The starting design is an 86-residue minibinder, rich in strands, that the modelling cannot place on its target with any confidence. That target is a chorismate mutase from the Terrabacteria group, possibly a single domain of it.

Target sequence: METVKAFRGATTVDANTREAILAATRELLTEMIARNKIDPRRVISVFFTATPDLNAAFPAEAARQLGYNDWALLDSVEMAVPGSLPRCIRVLIHAYHGGPGQEVQHVYLREAKTLRPDRVAARD

Starting binder: MKEIVEANIFAFIDKDGKIRKIVYNFKFKGRQILLLIDKDGEVVNYGAEEIKVLKQDPKEAEIELELDGKIYKLKLKPKNLEEVLN

This is the structural model for those sequences.
Amino acid sequence: METVKAFRGATTVDANTREAILAATRELLTEMIARNKIDPRRVISVFFTATPDLNAAFPAEAARQLGYNDWALLDSVEMAVPGSLPRCIRVLIHAYHGGPGQEVQHVYLREAKTLRPDRVAARD
Amino acid sequence: MKEIVEANIFAFIDKDGKIRKIVYNFKFKGRQILLLIDKDGEVVNYGAEEIKVLKQDPKEAEIELELDGKIYKLKLKPKNLEEVLN
């Protein structure tokens, strides 16, 4: 039975440039889609946040660059909480998703791996 | 018998100039297919039952793709190729 699921992702960007922001966002989106087997035609909404130090491009443009022109996209600025991870892009995807044995895999790349929930079985 | 398919290709290159990930984005039999290959050769796909990579470089790949119980031998050629530093 197919239900609506939410997929979280985050990554960091080396520099506040259009090219770096869009490249990092494209990488994050493709990882989220492939690892979760998200059907792009079943995506409901995609929300992007960027920390205030990233303002050279709209991260949502990366979805268009990947060919996802029918998605409902929203860009926003992330709260500027002192001490939080800088140059961070987050993505939230809502999509119809189903199938036995397919658990949601939240994706954390680059320096955003520090944001990964500590509920994974592996301990280092 | 190989079938030639054009793909949008994104090659993610680290600061040392090494490829750490390649993404092939293409349509086949009306379906959107993503093929991700990391630096260790691990394969993740969306859109197919299974993809086996026979030969690969940033410009072209030869794959076996299983779709709807059938196996197709495809040659992926660039429609667009983008190298991305980060």

All structures here are modelled, so every effect on binding is a prediction rather than a measurement. Each round makes substitutions in the parent, the best design so far, and is judged against it.

## Round 1: N86Q

Is the interaction with the target likely to be reinforced by N86Q?

Prediction: No, likely undermined. The binder's last residue, in a loop, keeps its amide but gains a carbon. Neither version docks reliably, so no contact explains the decline, and the parent stays.

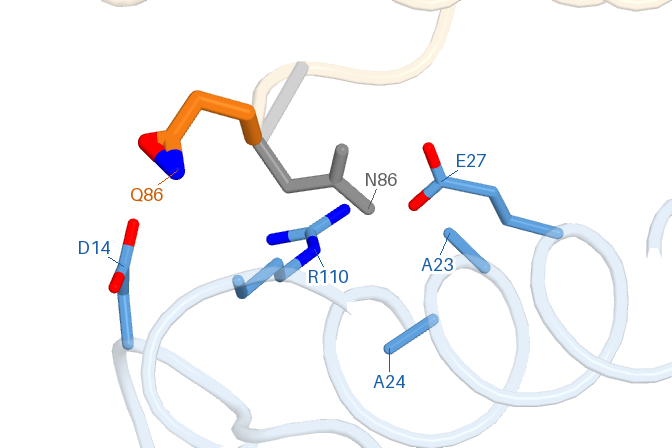
N86Q with target D14, E27 and R110; in the close-ups the old side chain is gray, the new one orange and target residues blue. Here and below, any dashes link polar atoms that lie close in one sampled model; the text follows the consensus of the predictions, so the two can differ.

## Round 2: L34V

Is the L34V variant affinity-enhancing, affinity-reducing or neutral?

Prediction: Affinity-reducing. Valine shortens a hydrophobic side chain in the binder's third strand. With the placement still uncertain, we cannot say what it fails to reach. Leucine remains.

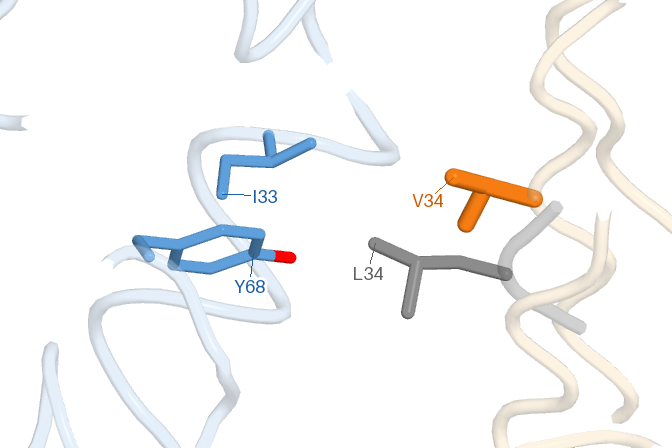
L34V with target I33 and Y68.

## Round 3: Y46K

Does Y46K weaken the interaction between binder and target?

Prediction: Yes, it weakens the interaction. A flexible, positive side chain replaces an aromatic ring in the binder's fourth strand. No dependable binding mode emerges, and the substitution is dropped.

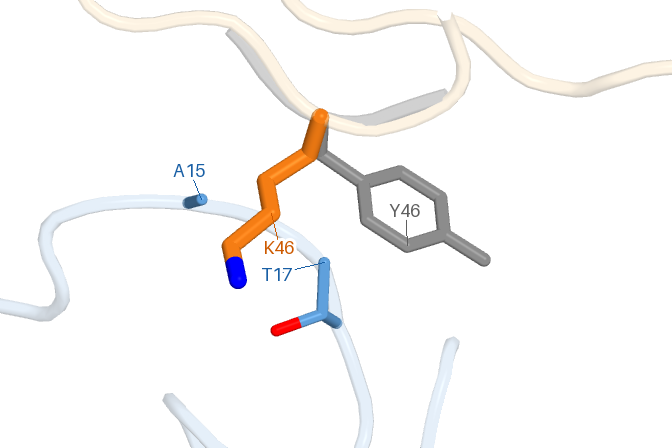
Y46K with target A15 and T17, the old binder laid onto the new pose.

## Round 4: L34Y

Does L34Y reduce the binder's affinity for the target?

Prediction: Yes, affinity seems to decrease. A larger, aromatic residue at binder position 34 loses to leucine, as the smaller valine did. Both losses come from poorly defined complexes, so they say little about fit. The parent is unchanged.

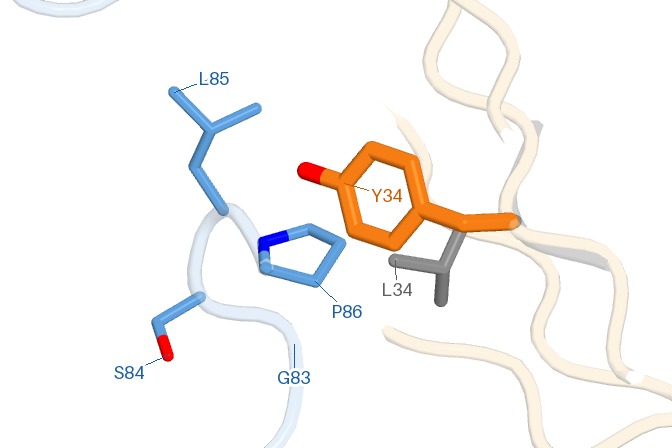
L34Y with target G83, S84, L85 and P86, the old binder laid onto the new pose.

## Round 5: V44E

Is V44E likely to reinforce the interaction?

Prediction: No, likely undermined. The binder's fourth strand trades a branched, strand-favoring residue for a negative one. The docking remains too uncertain to reveal a cause, and valine stays.

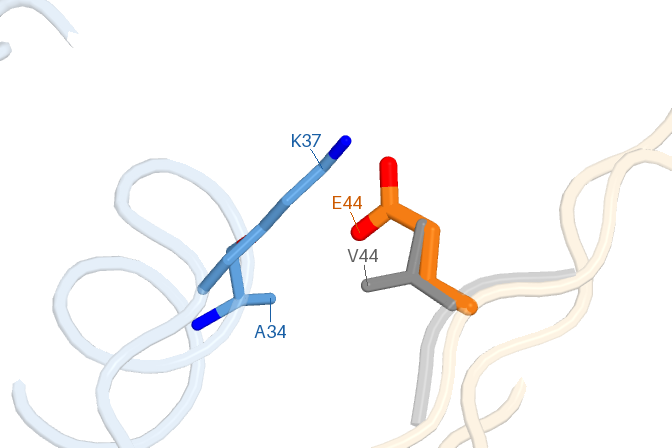
V44E with target A34 and K37, the old binder laid onto the new pose.

## Round 6: F10L/N25E/L34D

How would you classify F10L/N25E/L34D: affinity-enhancing, affinity-reducing or neutral?

Prediction: Affinity-reducing. The binder's first strand loses an aromatic ring, while its second and third gain acidic residues. With simultaneous changes and no trustworthy pose, none can be singled out. All are discarded.

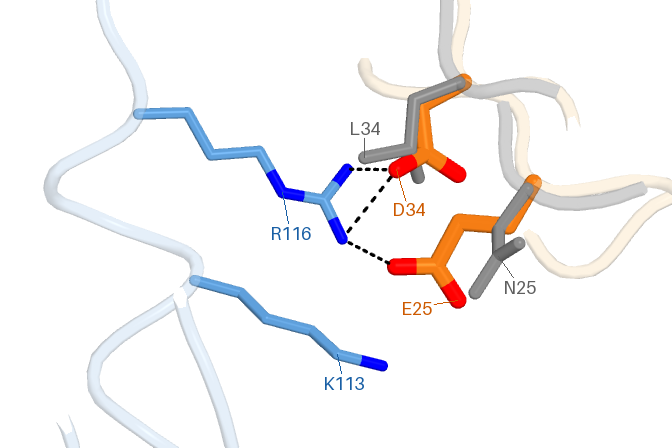
L34D and N25E with target K113 and R116, the old binder laid onto the new pose.

## Round 7: V23I/V44A/E82D

Does V23I/V44A/E82D weaken the interaction?

Prediction: Yes, it weakens it. These conservative changes enlarge a side chain in the binder's second strand and shorten those in its fourth and eighth. The binder still finds no settled position, so their separate effects are unknown. The parent stands.

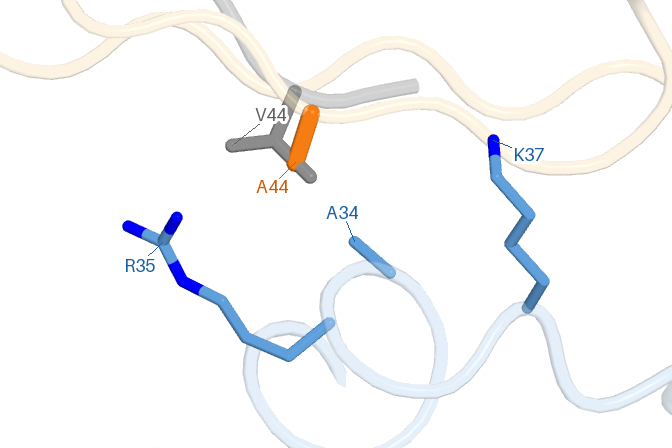
V44A with target A34, R35 and K37.

## Round 8: L36Q/N45Y/N86Q

Does L36Q/N45Y/N86Q reduce affinity?

Prediction: Yes, affinity seems to decrease. The binder's third strand becomes more polar, its fourth gains a ring, and its terminal amide lengthens. There are no reliable contacts to interpret, and nothing is carried forward.

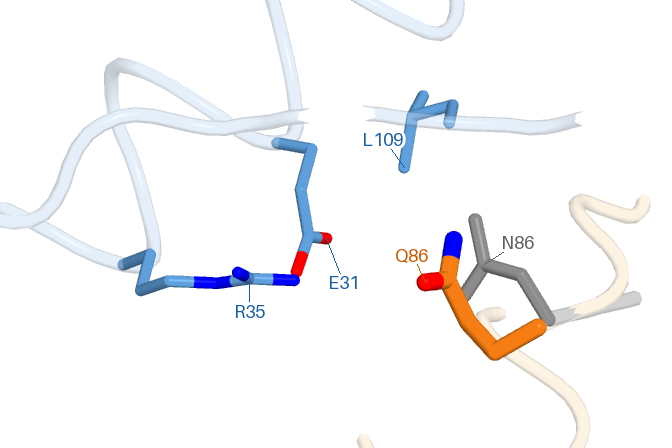
N86Q with target E31, R35 and L109, the old binder laid onto the new pose.

## Round 9: V44E/Y46I/E82V

Is the interaction likely to be reinforced by V44E/Y46I/E82V?

Prediction: No, likely undermined. In effect, an acid moves from the binder's eighth strand to its fourth, which also loses a ring. The pose stays unresolved, leaving the decline unexplained and the starting design still the parent.

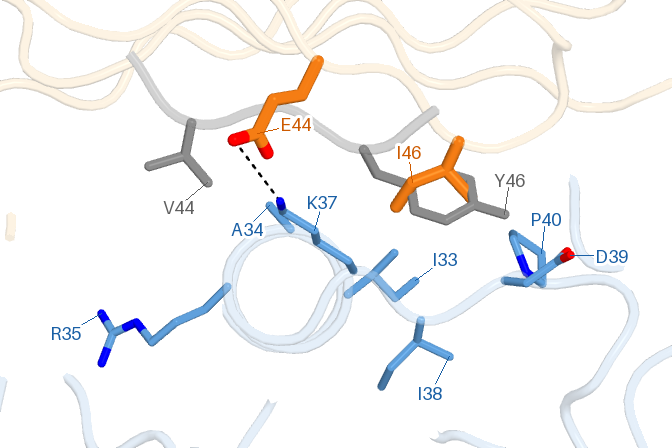
Y46I and V44E with target I33, A34, R35, K37, I38, D39 and P40.

## Round 10: F12Y

Is F12Y affinity-enhancing, affinity-reducing or neutral?

Prediction: Affinity-enhancing, by a large margin. Where the parent has no defined placement, this binder has one. Y12, in its first strand, rests against the target's helical E27 and hydrogen-bonds to that residue's backbone.

Tyrosine differs from phenylalanine only by a hydroxyl. A hydrogen bond is directional, so adding one to a ring that can already pack plausibly helps select a single orientation. This variant becomes the parent.

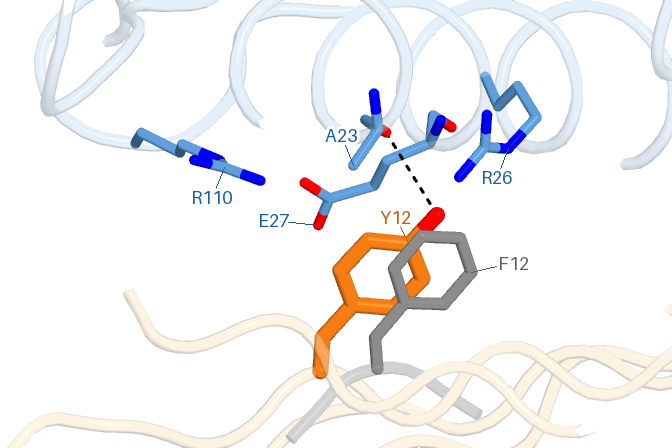
F12Y with target A23, R26, E27 and R110.

## Round 11: V23I

Does V23I weaken the interaction?

Prediction: No, the interaction tightens. Binder position 23, in the second strand, lies against target T30 before and after. Elsewhere, binder Y12 now packs against target A23, and binder L36 against T30.

Isoleucine keeps valine's branching and adds a carbon, which may seat the strands more snugly on the helix. It was part of a losing combination in round 7, but that design had other changes and lacked Y12. Here it is kept.

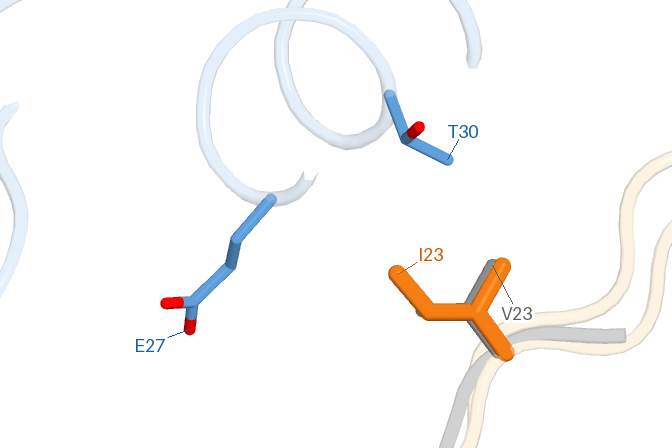
V23I with target E27 and T30.

## Round 12: N25S

Does N25S reduce the binder's affinity?

Prediction: Yes, affinity seems to decrease sharply. In the binder's second strand, N25 only grazes target L66, whereas S25 hydrogen-bonds to its backbone. However, binder L36 loses its packing against target T30, E31 and A34, and binder R31 comes close to the similarly positive target R41.

In this parent, the new bond apparently does not repay the disturbance elsewhere. The variant is set aside.

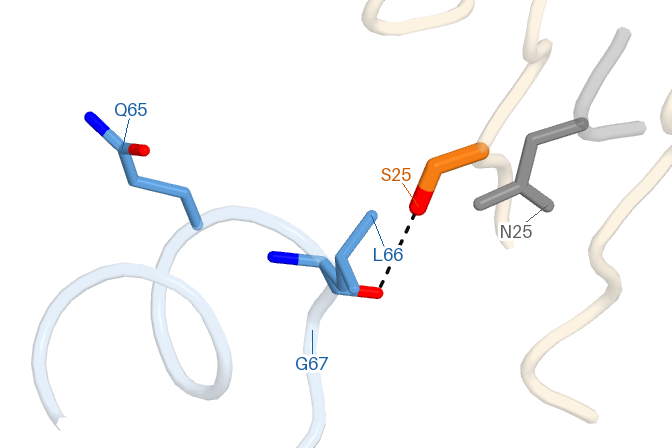
N25S with target Q65, L66 and G67.

## Round 13: G47L

Is G47L likely to reinforce the interaction?

Prediction: No, likely undermined, and severely. G47, in a binder loop, has no lasting contact with the target, and leucine merely brushes target D39, P40 and R41. Meanwhile binder L36 and V44 come away from target A34 and R35 respectively, and the backbone hydrogen bond between binder N45 and target K37 disappears.

The added bulk, or the loss of glycine's backbone freedom, may displace the neighboring strand. Glycine stays.

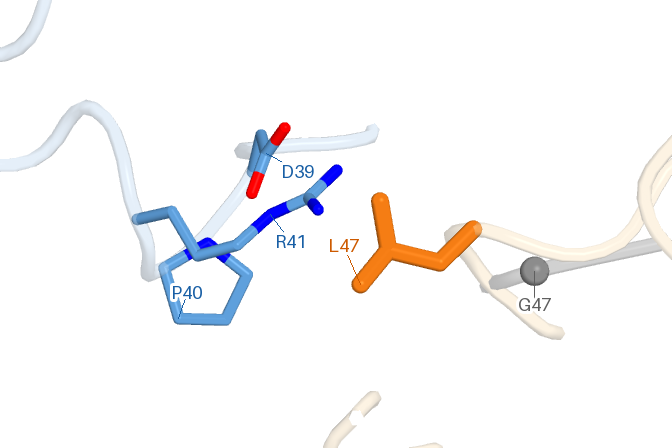
G47L with target D39, P40 and R41.

## Round 14: V84Y

Would you call V84Y affinity-enhancing, affinity-reducing or neutral?

Prediction: Neutral. V84, in the binder's eighth strand, packs against target A23, and tyrosine extends that contact to target A20. The salt bridge between binder E42 and target R35 is lost, however, so gain and loss may cancel. The parent keeps valine.

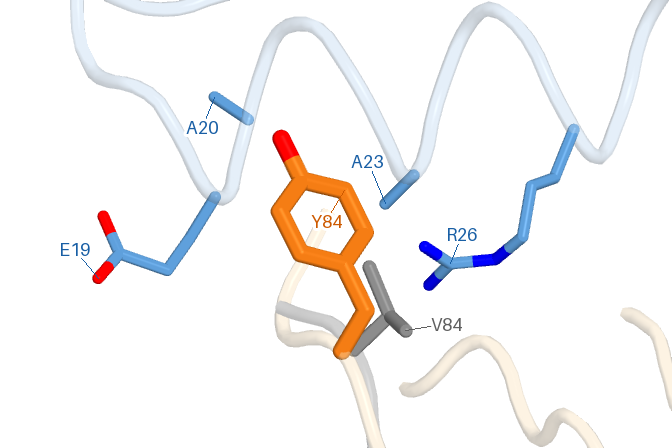
V84Y with target E19, A20, A23 and R26.

## Round 15: N25S/Y46V/Q56D

Does N25S/Y46V/Q56D weaken the interaction?

Prediction: No, the interaction tightens greatly. The binder shifts on the target. Its S25 both hydrogen-bonds to the backbone of target L66 and packs against that residue. Its V46 keeps the tyrosine's contacts with target I33, A34 and P40 but gives up K37, I38 and D39. Binder loop position 56 has no steady contact in either form.

Binder Y12 gains a hydrogen bond to target R26, and binder K21 trades its packing and salt bridge with target E27 for a hydrogen bond to T30. Binder L36 leaves target E31, and binder R31 again approaches target R41.

Since N25S alone fared badly, context matters. The smaller V46 may let the binder settle where serine is useful, but no variant isolates that effect. All three substitutions enter the parent.

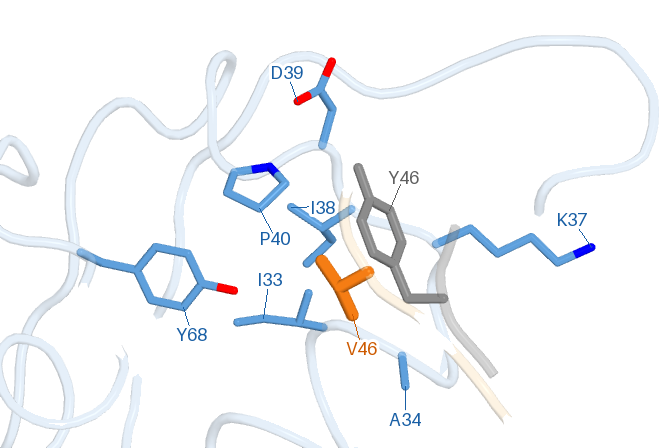
Y46V with target I33, A34, K37, I38, D39, P40 and Y68.

## Round 16: Y12F/D56Q/V84L

Does Y12F/D56Q/V84L reduce affinity?

Prediction: Yes, affinity seems to decrease steeply. Binder F12 still packs against target A23 and E27, but cannot make tyrosine's hydrogen bonds to R26 and the A23 backbone. Binder L84 loses valine's contact with A23, and position 56 still makes no steady contact.

Binder F10 gains packing against target L66, but binder S25 loses it, and the hydrogen bonds from binder K21 and N86 to target T30 and D14, respectively, vanish. Round 10 makes the missing hydroxyl a reasonable suspect, though the other substitutions may share the blame. The parent is retained.

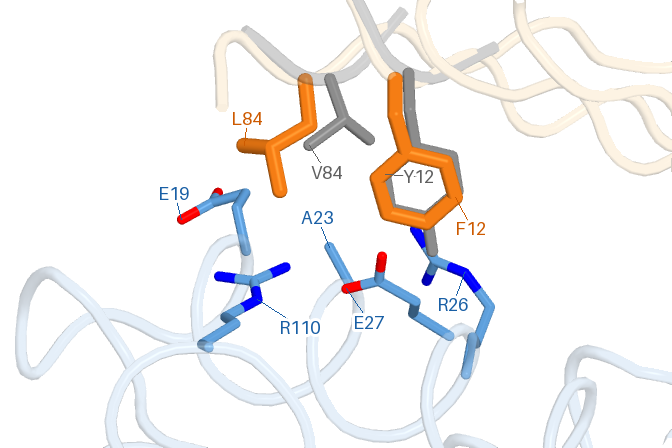
Y12F and V84L with target E19, A23, R26, E27 and R110.

## Round 17: F10Q

Is the interaction likely to be reinforced by F10Q?

Prediction: No, likely undermined, and by a lot. F10, in the binder's first strand, packs against target R26 and Q65. Glutamine keeps the R26 contact and adds a hydrogen bond to it, but loses Q65.

Binder Y12 no longer bonds to R26, binder S25 stops packing against target L66, and binder K21 swings from target T30 back to E27. New packing of binder L34 against T30 does not make up for this. The broad ring probably supports the surrounding contacts in a way a flexible amide cannot, and F10 stays.

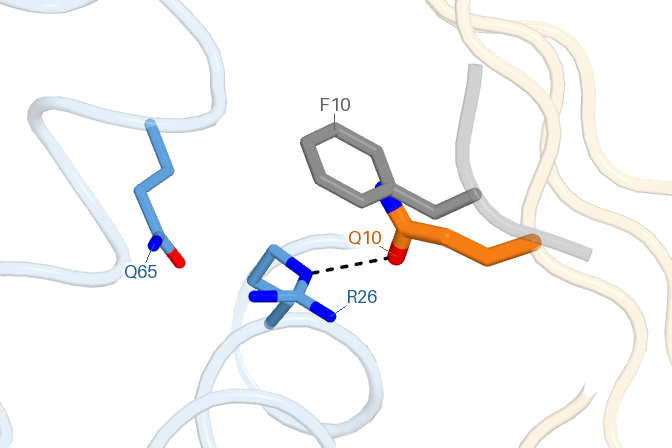
F10Q with target R26 and Q65.

## Round 18: L34V

On the present parent, is L34V affinity-enhancing, affinity-reducing or neutral?

Prediction: Strongly affinity-reducing. Binder position 34 packs against target L66 and Y68 with either side chain, so its own contacts do not explain the drop. Elsewhere, binder I23 and K21 lose their hold on target T30, K21 forms a salt bridge with target E27, and binder N86 loses its hydrogen bond to target D14.

Reaching the same patch with a shorter side chain may pull the binder out of position. Leucine is retained.

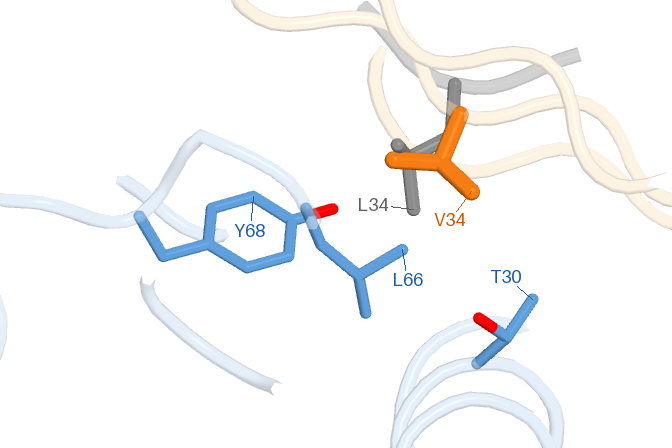
L34V with target T30, L66 and Y68.

## What this target wants

The best design is the one from round 15, carrying F12Y/V23I/N25S/Y46V/Q56D. It is predicted to bind far better than the start, with a confidently modelled interface.

Final binder: MKEIVEANIFAYIDKDGKIRKIIYSFKFKGRQILLLIDKDGEVVNVGAEEIKVLKDDPKEAEIELELDGKIYKLKLKPKNLEEVLN

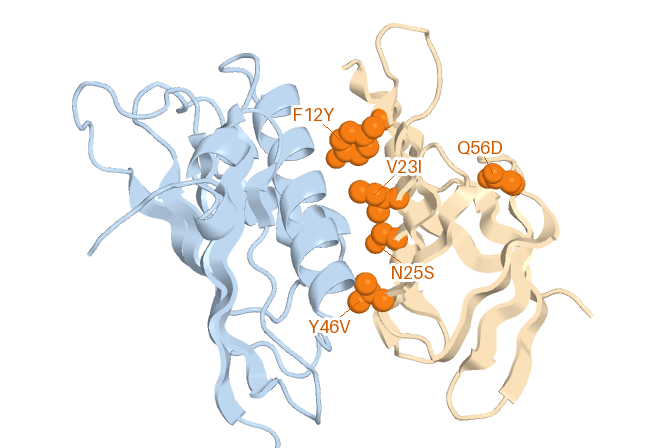
The final complex, with the target pale blue, the binder pale orange and side chains that differ from the start as orange spheres.

The predictions favor binder strands laid across the target's helical residues from A23 to A34 and the patch from Q65 to Y68. The clearest preference is for tyrosine at binder position 12, where the ring packs against target A23 and E27 and the hydroxyl supplies hydrogen bonds to R26 and the A23 backbone. Beside it, position 10 favors an aromatic ring against target R26 and Q65.

Hydrophobic packing in the model comes from binder I23 and L36 on target T30, binder L34 on target L66 and Y68, and binder V84 on target A23. The small polar S25 against target L66, and the compact V46 against target I33, A34 and P40, are supported only as a combination with D56.

Polar contacts complete the modelled interface. Binder R20, K21 and E82 form salt bridges with target E27, E31 and R26 respectively, while binder K21, Q32 and N86 hydrogen-bond to target T30, the L66 backbone and D14. Binder R20 and R31 remain near the like charges of target R110 and R41, and relieving those is untested.

The predictions argue against removing the hydroxyl at binder position 12, replacing the ring at 10 with an amide, shortening L34 or putting leucine's bulk at G47. They also warn against judging a substitution by its new hydrogen bond alone: what they favor is a side chain that adds contact while keeping the rest of the interface seated.